# Fitting a nanobody to the C-terminal helix of a DUF4174 protein

The most distinctive residue of this site was a phenylalanine near the C-terminus of the target, a bacterial DUF4174 domain-containing protein. It projected from a helix rich in glutamate and arginine, beside loops bearing a tryptophan and charged residues. All structures and binding effects here were predicted by computer, and experiments might disagree.

Target: MVGLNSGQPQGTLDLATYNWKNRLLLVFAPREEDETYQNFMEKLQGQEDEITDRDLIIFSIFESGESRLRDSSIDQHSAASLRNRFSIQPGQFIVVLVGKGGGEKLRRKSEVELKEIFSLIDSMPMRQREMRERSVFQLH

Starting nanobody: EVQLVESGGGLVQAGGSLRLFCAASGFTVSNAVMAWLRQAPGKRREWVALILLDGSLRYADSVKDRFTISRDNAKNTVSLQMNSLKPEDTAIYFCARRQKDGGILWGQGTQVTVSS

Here is the predicted structure of the unmutated complex.
């Protein structure tokens, strides 16, 4: 059987492809040099295991400059579309958490503590079920 | 009746790849939490990869980005693709299922030996 992507443009970023697989942390900023953005991203360093454990993917979405998904570039059209979709005003730094079901779970206009983001995720029923399922194999 | 049978183990040089297979019988792998664990000489048995009930994947820190767990529902199997193997990956690898009572159903294990 050949898989066909009928009617959809190639290369367009579609957040729906992450539904039921990943949680999304959308970091909106005017540009990469933004001080609030840089401070926030610095706090993510060394947290790769905690991020991966929660199926969390980080997007950096800029008003100007090169937007990114992990190490890959996001084209300007897709970045602008995401900013419009989430109603991001020019000049703003905003962090949005999107759950595995596609719903917005958190929105902050300033730096947010990673501890708060992780605690919110850990309080969700789906995340708690994931943790219980894993605990049986943590042998000692 | 209900059992797990591992295969695909063997000797491989460091940097190489190996794919392990786990054939399940007496239950459907898509309806169970499935895992790969390993036991190195002189070490405790430890989990390396999990598939949760919703299909979410988890990996131990030591194997992240090198190992991939997957399942084939049509063949009722679970696999572990192991890339960029290191001597520290030498162990007996076990397929496992979470039991309803909180216990673990184990396979007999398959030996993986990584030489330098």
């Amino acid at each position: 059987m050949v898989g066909l992507n009928s009617g959809q443009p190639q290369g367009t970023l579609d957040l729906a492809t992450y539904n039921w697989k990943n949680r999304l942390l959308l970091v909106f900023a005017p540009r990469e040099e933004d001080e609030t953005y840089q401070n926030f991203m610095e706090k993510l360093q060394g947290q790769e295991d905690e991020i991966t454990d929660r199926d969390l993917i980080i997007f950096s979405i800029f008003e100007s400059g090169e937007s990114r998904l992990r190490d890959s570039s996001i084209d300007q059209h897709s970045a602008a579309s995401l900013r419009n979709r989430f109603s991001i005003q020019p000049g703003q730094f905003i962090v949005v958490l999107v759950g595995k079901g596609g719903g917005e779970k958190l929105r902050r206009k300033s730096e947010v503590e990673l501890k708060e983001i992780f605690s919110l995720i850990d309080s969700m029923p789906m995340r708690q079920r994931e943790m219980r399922e894993r605990s049986v194999f943590q042998l000692h | 009746e209900v059992q797990l049978v591992e295969s695909g183990g063997g000797l491989v040089q460091a940097g190489g790849s190996l794919r392990l297979f786990c054939a399940a019988s007496g239950f459907t792998v898509s309806n169970a939490v499935m895992a790969w664990l390993r036991q190195a000489p002189g070490k405790r048995r430890e989990w390396v990869a999990l598939i949760l009930l919703d299909g979410s994947l988890r990996y131990a820190d030591s194997v992240k980005d090198r190992f991939t767990i997957s399942r084939d529902n049509a063949k009722n199997t679970v696999s572990l693709q192991m890339n960029s193997l290191k001597p520290e990956d030498t162990a007996i690898y076990f397929c496992a299922r979470r039991q309803k009572d909180g216990g673990i159903l184990w396979g007999q294990g398959t030996q993986v030996t990584v030489s330098s």

That phenylalanine, F137, was surrounded by the binder's A35, L37, W47, L50, R98 and I104. Numbering is sequential along each chain, not an antibody scheme. Mutations always refer to the binder, and each trial was built on and compared with the current lead.

## CDR2 and its neighbors along the helix

Trial 1 was L53S+R58L. L53 had touched target E133, while R58 had formed salt bridges with target D55 and E130 but sat near the target's positive K100, R127 and R134. Predicted affinity increased, making this the current lead. S53 added a side-chain hydrogen bond to E133, and L58 lay against E130 and R134. The new bond, relief of charge repulsion, or both may have helped.

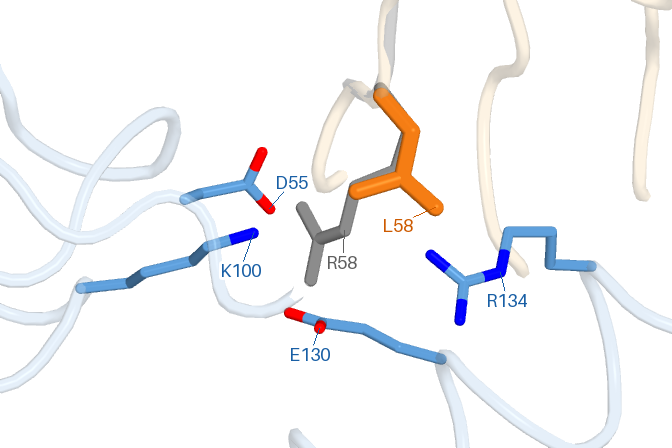
R58L with target D55, K100, E130 and R134; close-ups show old side chains in gray, new ones in orange and target residues in blue. The close-ups each come from a single predicted structure, whose polar contacts are dashed; only those that persist from model to model count as bonds in the text.

Trial 2, V33A+L50W, changed a CDR1 valine touching target E133 and a leucine resting on R134 and F137. Predicted affinity decreased sharply, and the binder could not be placed reliably. Tryptophan may have been too large to fit against the helix.

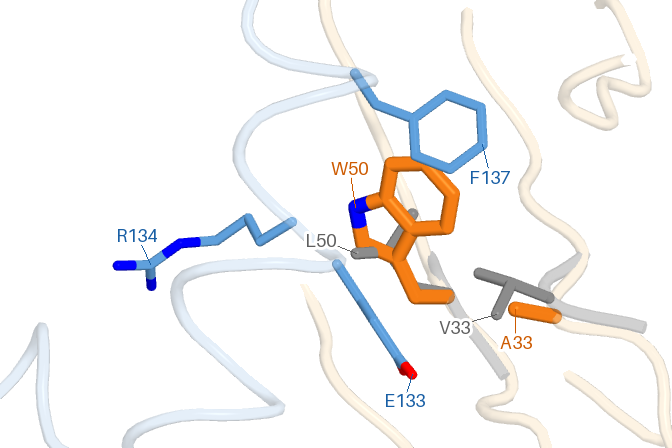
V33A+L50W with target E133, R134 and F137.

In trial 3, D54K+G102Y, the aspartate had been salt-bridged to target R129 and the CDR3 glycine had grazed V136. Predicted affinity decreased. K54 only brushed target W20, Y102 made marginal contact with R132 and V136, and the binder's W47 lost R134. A positive charge probably suited this arginine-rich patch poorly.

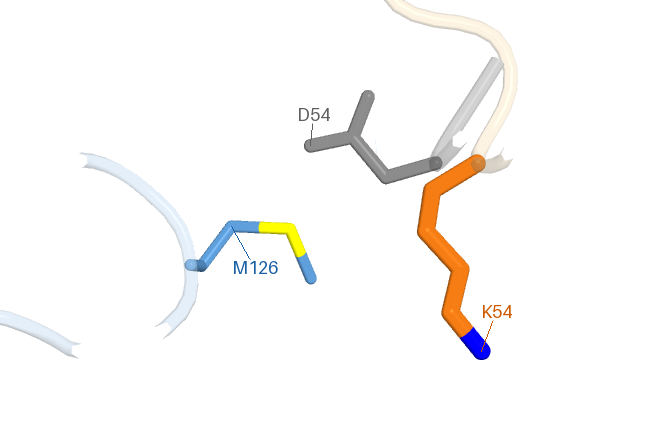
D54K with target M126.

Trial 4 combined L50W+D54S+G103S, altering the leucine on target R134 and F137, the partner of R129, and a glycine skimming V136. The decrease in predicted affinity was large, with no dependable binding mode. L50W, shared with trial 2, was the leading suspect.

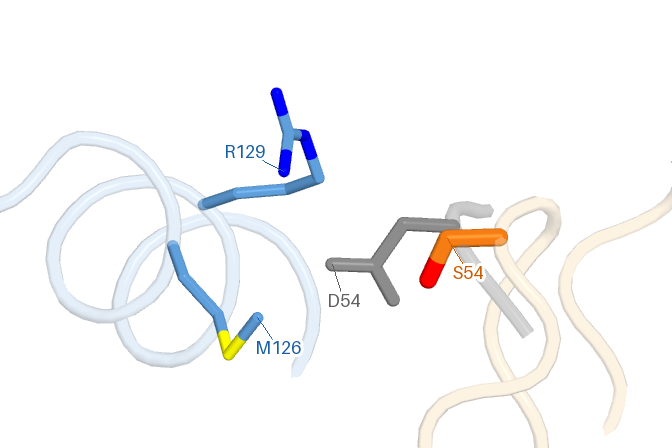
D54S with target M126 and R129.

L52D+G102D came in trial 5. L52 had lain across target E130 and E133, and G102 at the edge of V136. Predicted affinity decreased steeply and the complex became uncertain. An aspartate facing those glutamates would likely be repelled.

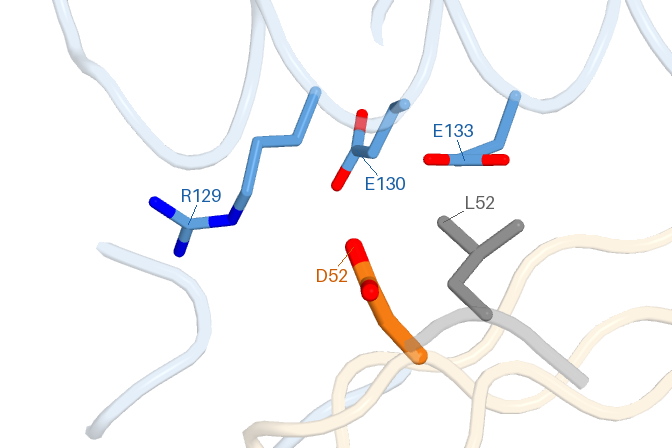
L52D with target R129, E130 and E133.

## The helix and loops, from CDR2 to CDR3

Trial 6 was L57H+L58V+R98W. L57 had skimmed target W20 and K100, L58 had met E130 and R134, and R98 had lain along V136 and F137 while salt-bridging E133. A large decrease in predicted affinity followed, without a trustworthy structure. Valine may have lacked reach, or tryptophan may have crowded F137.

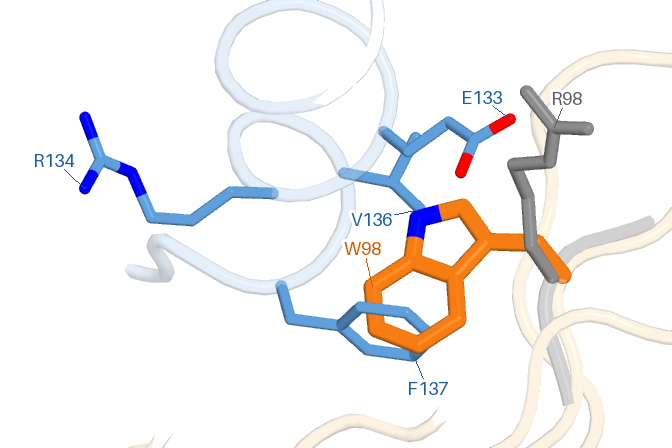
R98W with target E133, R134, V136 and F137.

For trial 7, S56Q+L57E+G102W, the old contacts were S56 against target W20 and light touches from L57 (W20, K100) and G102 (V136). Predicted affinity decreased greatly. No clear binding mode emerged, and these modest contacts did not explain the loss.

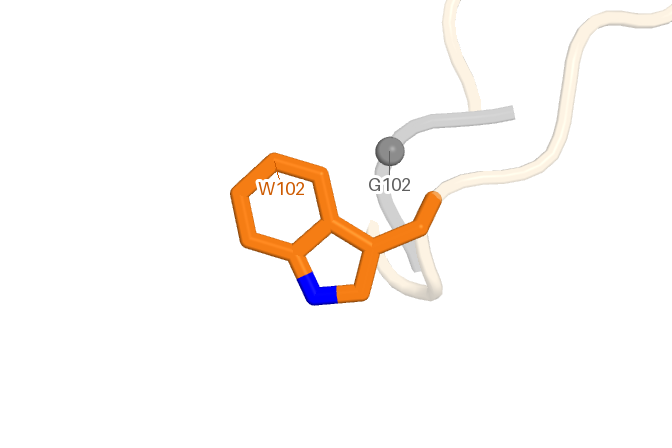
Close-up of G102W.

Trial 8, S56F+L58R+R97V, replaced the serine on target W20, the leucine on E130 and R134, and an arginine just reaching F137. Predicted affinity again decreased heavily, leaving the placement doubtful. Restoring arginine at 58 may have restored the repulsion seen at the start.

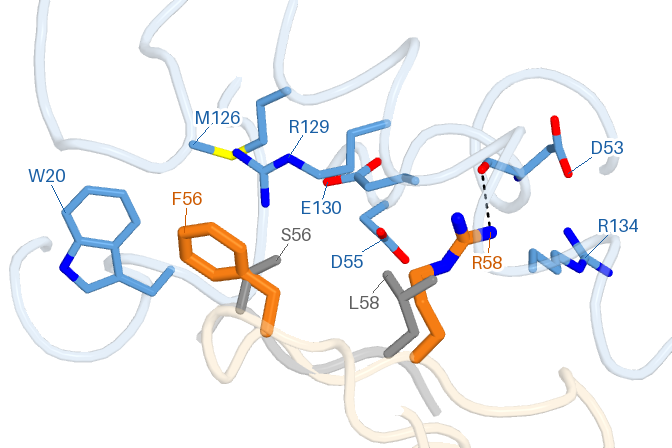
S56F and L58R with target residues including W20, D55, E130 and R134.

In trial 9, A35R+D54Y, A35 had sat against target F137 and D54 had paired with R129. The result was a steep decrease in predicted affinity and no credible complex. Arginine was probably too long and polar for an alanine's space beside the ring.

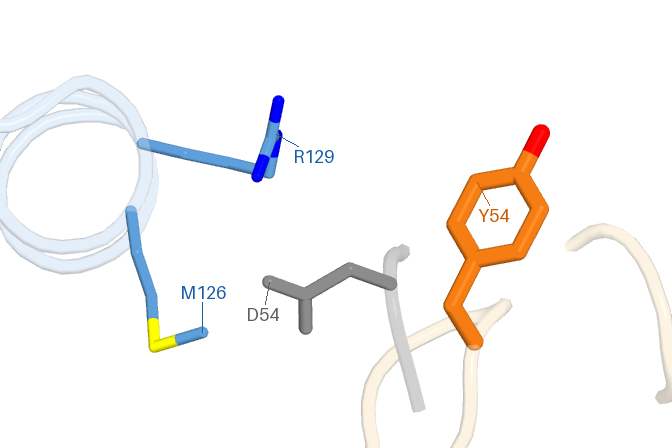
D54Y with target M126 and R129.

V33L+L58K, trial 10, changed residues touching target E133 and E130/R134, respectively. Predicted affinity decreased, less drastically, though the geometry was again unreliable. Lysine may have been repelled by R134, or the larger residue at 33 may have crowded the helix.

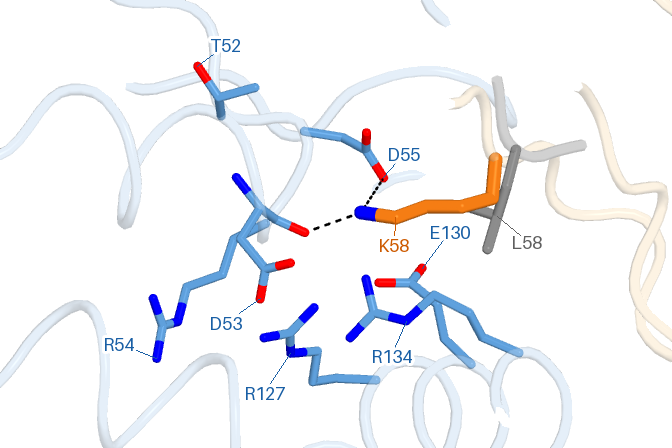
L58K with target residues including D55, R127, E130 and R134.

Trial 11 was L57Q+R98L, at the light contact with target W20 and K100 and the arginine spanning E133, V136 and F137. Predicted affinity decreased sharply, with no settled orientation. A branched side chain may have fitted poorly at 98, although a structural role for L57 was also possible.

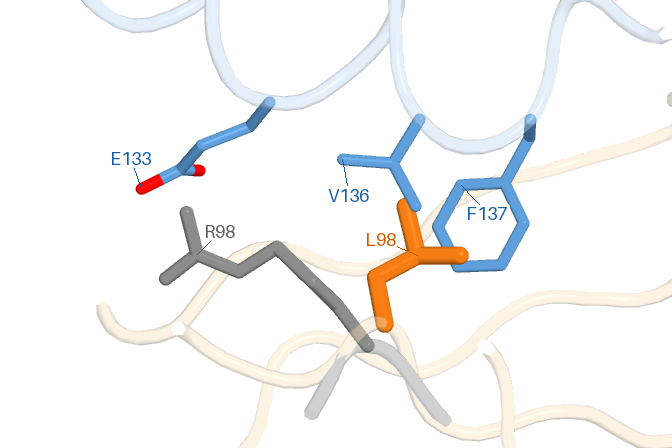
R98L with target E133, V136 and F137.

## The CDR2 turn and CDR1

Trial 12 brought V33A+D54S+G55N. V33 had touched target E133, D54 had bridged to R129, and G55 had no lasting contact. Predicted affinity increased, and this became the current lead.

The binder shifted. A33 still met E133, S54 hydrogen-bonded to target K100 and E130 while touching M126, N55 bonded to the backbone of target W20, and S56 bonded to target D55. The framework lost some contacts, including L37 with F137. The new hydrogen bonds plausibly outweighed these losses and that of the salt bridge. V33A and D54S had each appeared with L50W, which strengthened the case against that tryptophan.

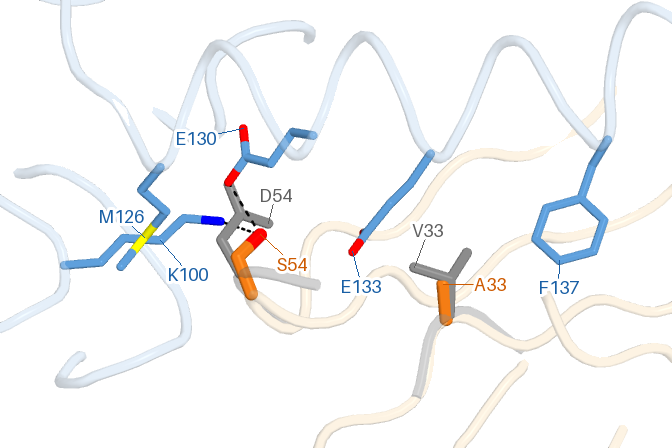
V33A and D54S with target K100, M126, E130, E133 and F137.

Trial 13 tested A33R+M34F+L50I. A33 had contacted target E133, M34 had grazed F137, and L50 had rested on R134 and F137. Predicted affinity decreased by a wide margin, and no convincing complex formed. Extra bulk in CDR1 or altered branching at 50 could have spoiled the fit.

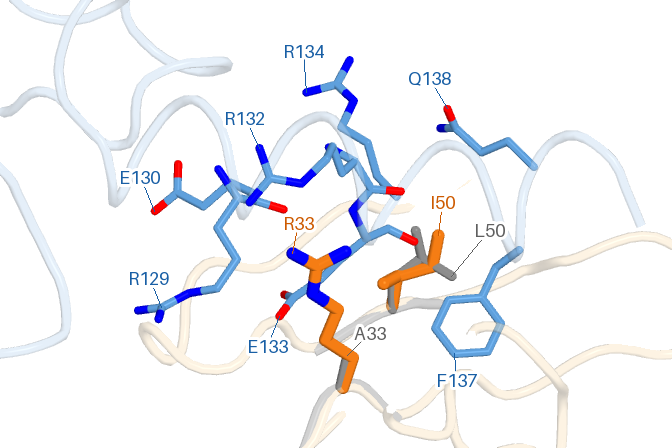
A33R and L50I with target residues including E133, R134 and F137.

## Both flanks of the helix

In trial 14, R98Y+I104M, both original side chains had touched target V136 and F137, with R98 also reaching E133 and I104 reaching H140. There was a large decrease in predicted affinity, with the placement unresolved. Tyrosine, like tryptophan earlier, may have been too wide at 98.

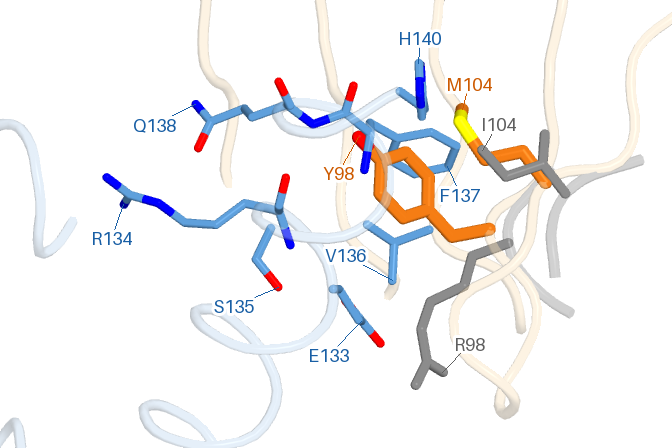
R98Y+I104M with target residues including E133, V136, F137 and H140.

Trial 15 was S53G+L57F+L58A. S53 had hydrogen-bonded to target R129 and E133, L57 had brushed target D55, and L58 had leaned on R134. Predicted affinity decreased steeply, and the structure was uncertain. Trimming 53 and 58 probably removed useful contacts.

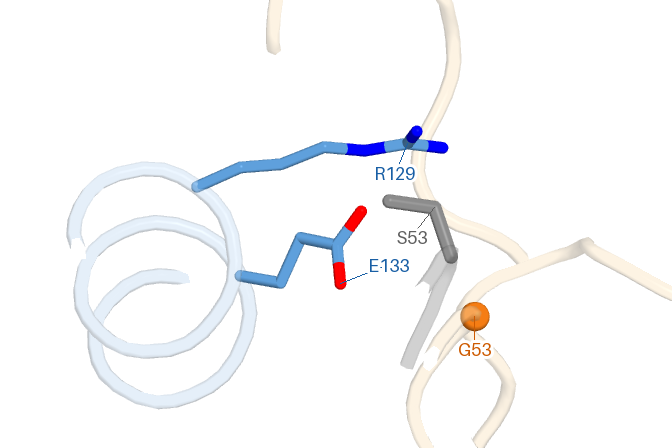
S53G with target R129 and E133.

R98A+G103S followed in trial 16. R98 had touched target E133, V136 and F137, while G103 had no steady partner. Predicted affinity increased, giving a new current lead. A98 kept V136 and F137, and S103 lightly met V136. With the E133 salt bridge already absent since the shift, a methyl group may have sufficed at 98, without the width of tryptophan, leucine or tyrosine.

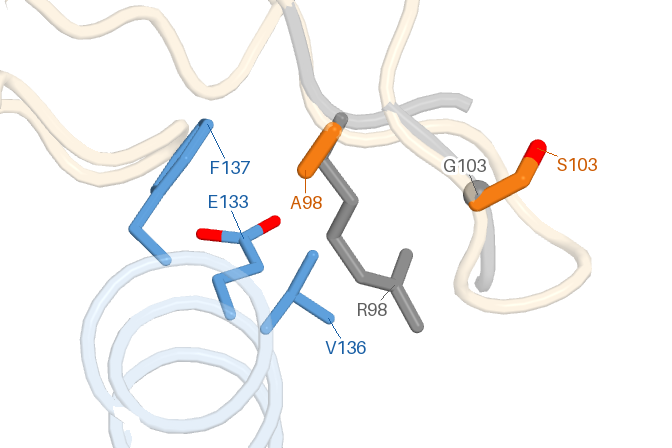
R98A+G103S with target E133, V136 and F137.

Trial 17 was S53Y+Q99L+K100D. S53 had bonded to target R129 and E133, and the binder's Q99 and K100 had no persistent contacts. Predicted affinity increased, and the mutations were kept. Y53 retained the backbone hydrogen bond to E133 and nestled among target W20, M126 and R129, while L99 and D100 still had no stable partners. The ring's added contact was the likeliest explanation, though indirect CDR3 effects remained possible.

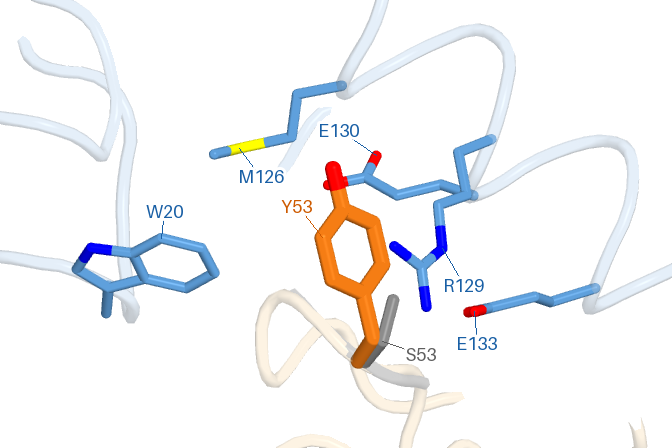
S53Y with target W20, M126, R129, E130 and E133.

## The whole interface

The trial 17 design was the overall best, with a confidently modelled interface and a large increase in predicted affinity over the start. It carried V33A+L53Y+D54S+G55N+R58L+R98A+Q99L+K100D+G103S.

Final nanobody: EVQLVESGGGLVQAGGSLRLFCAASGFTVSNAAMAWLRQAPGKRREWVALILYSNSLLYADSVKDRFTISRDNAKNTVSLQMNSLKPEDTAIYFCARALDDGSILWGQGTQVTVSS

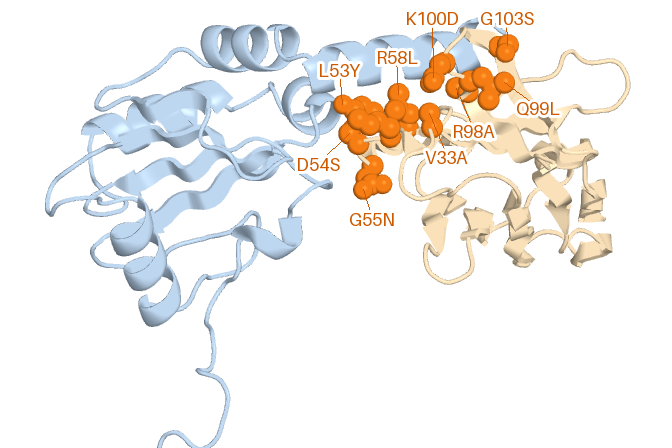
The final complex, with the target pale blue, the binder pale orange and side chains differing from the start as orange spheres.

Mutations always came in groups, so individual preferences remain inferences. The predictions favored a nonpolar surround for target F137: small alanines at binder positions 33, 35 and 98, plus L50 and I104. They favored leucines at 52 and 58 against the helix's charged side chains, an aromatic ring at 53 near target W20 and M126, and small, neutral hydrogen bonders at 54 to 56 facing the target's loops.

They argued against bulky residues around F137, especially tryptophan at 50, as well as negative charge at 52 and positive charge at 54 or 58. Every variant changing L57 or G102 also lost predicted affinity, for reasons the contacts left unclear.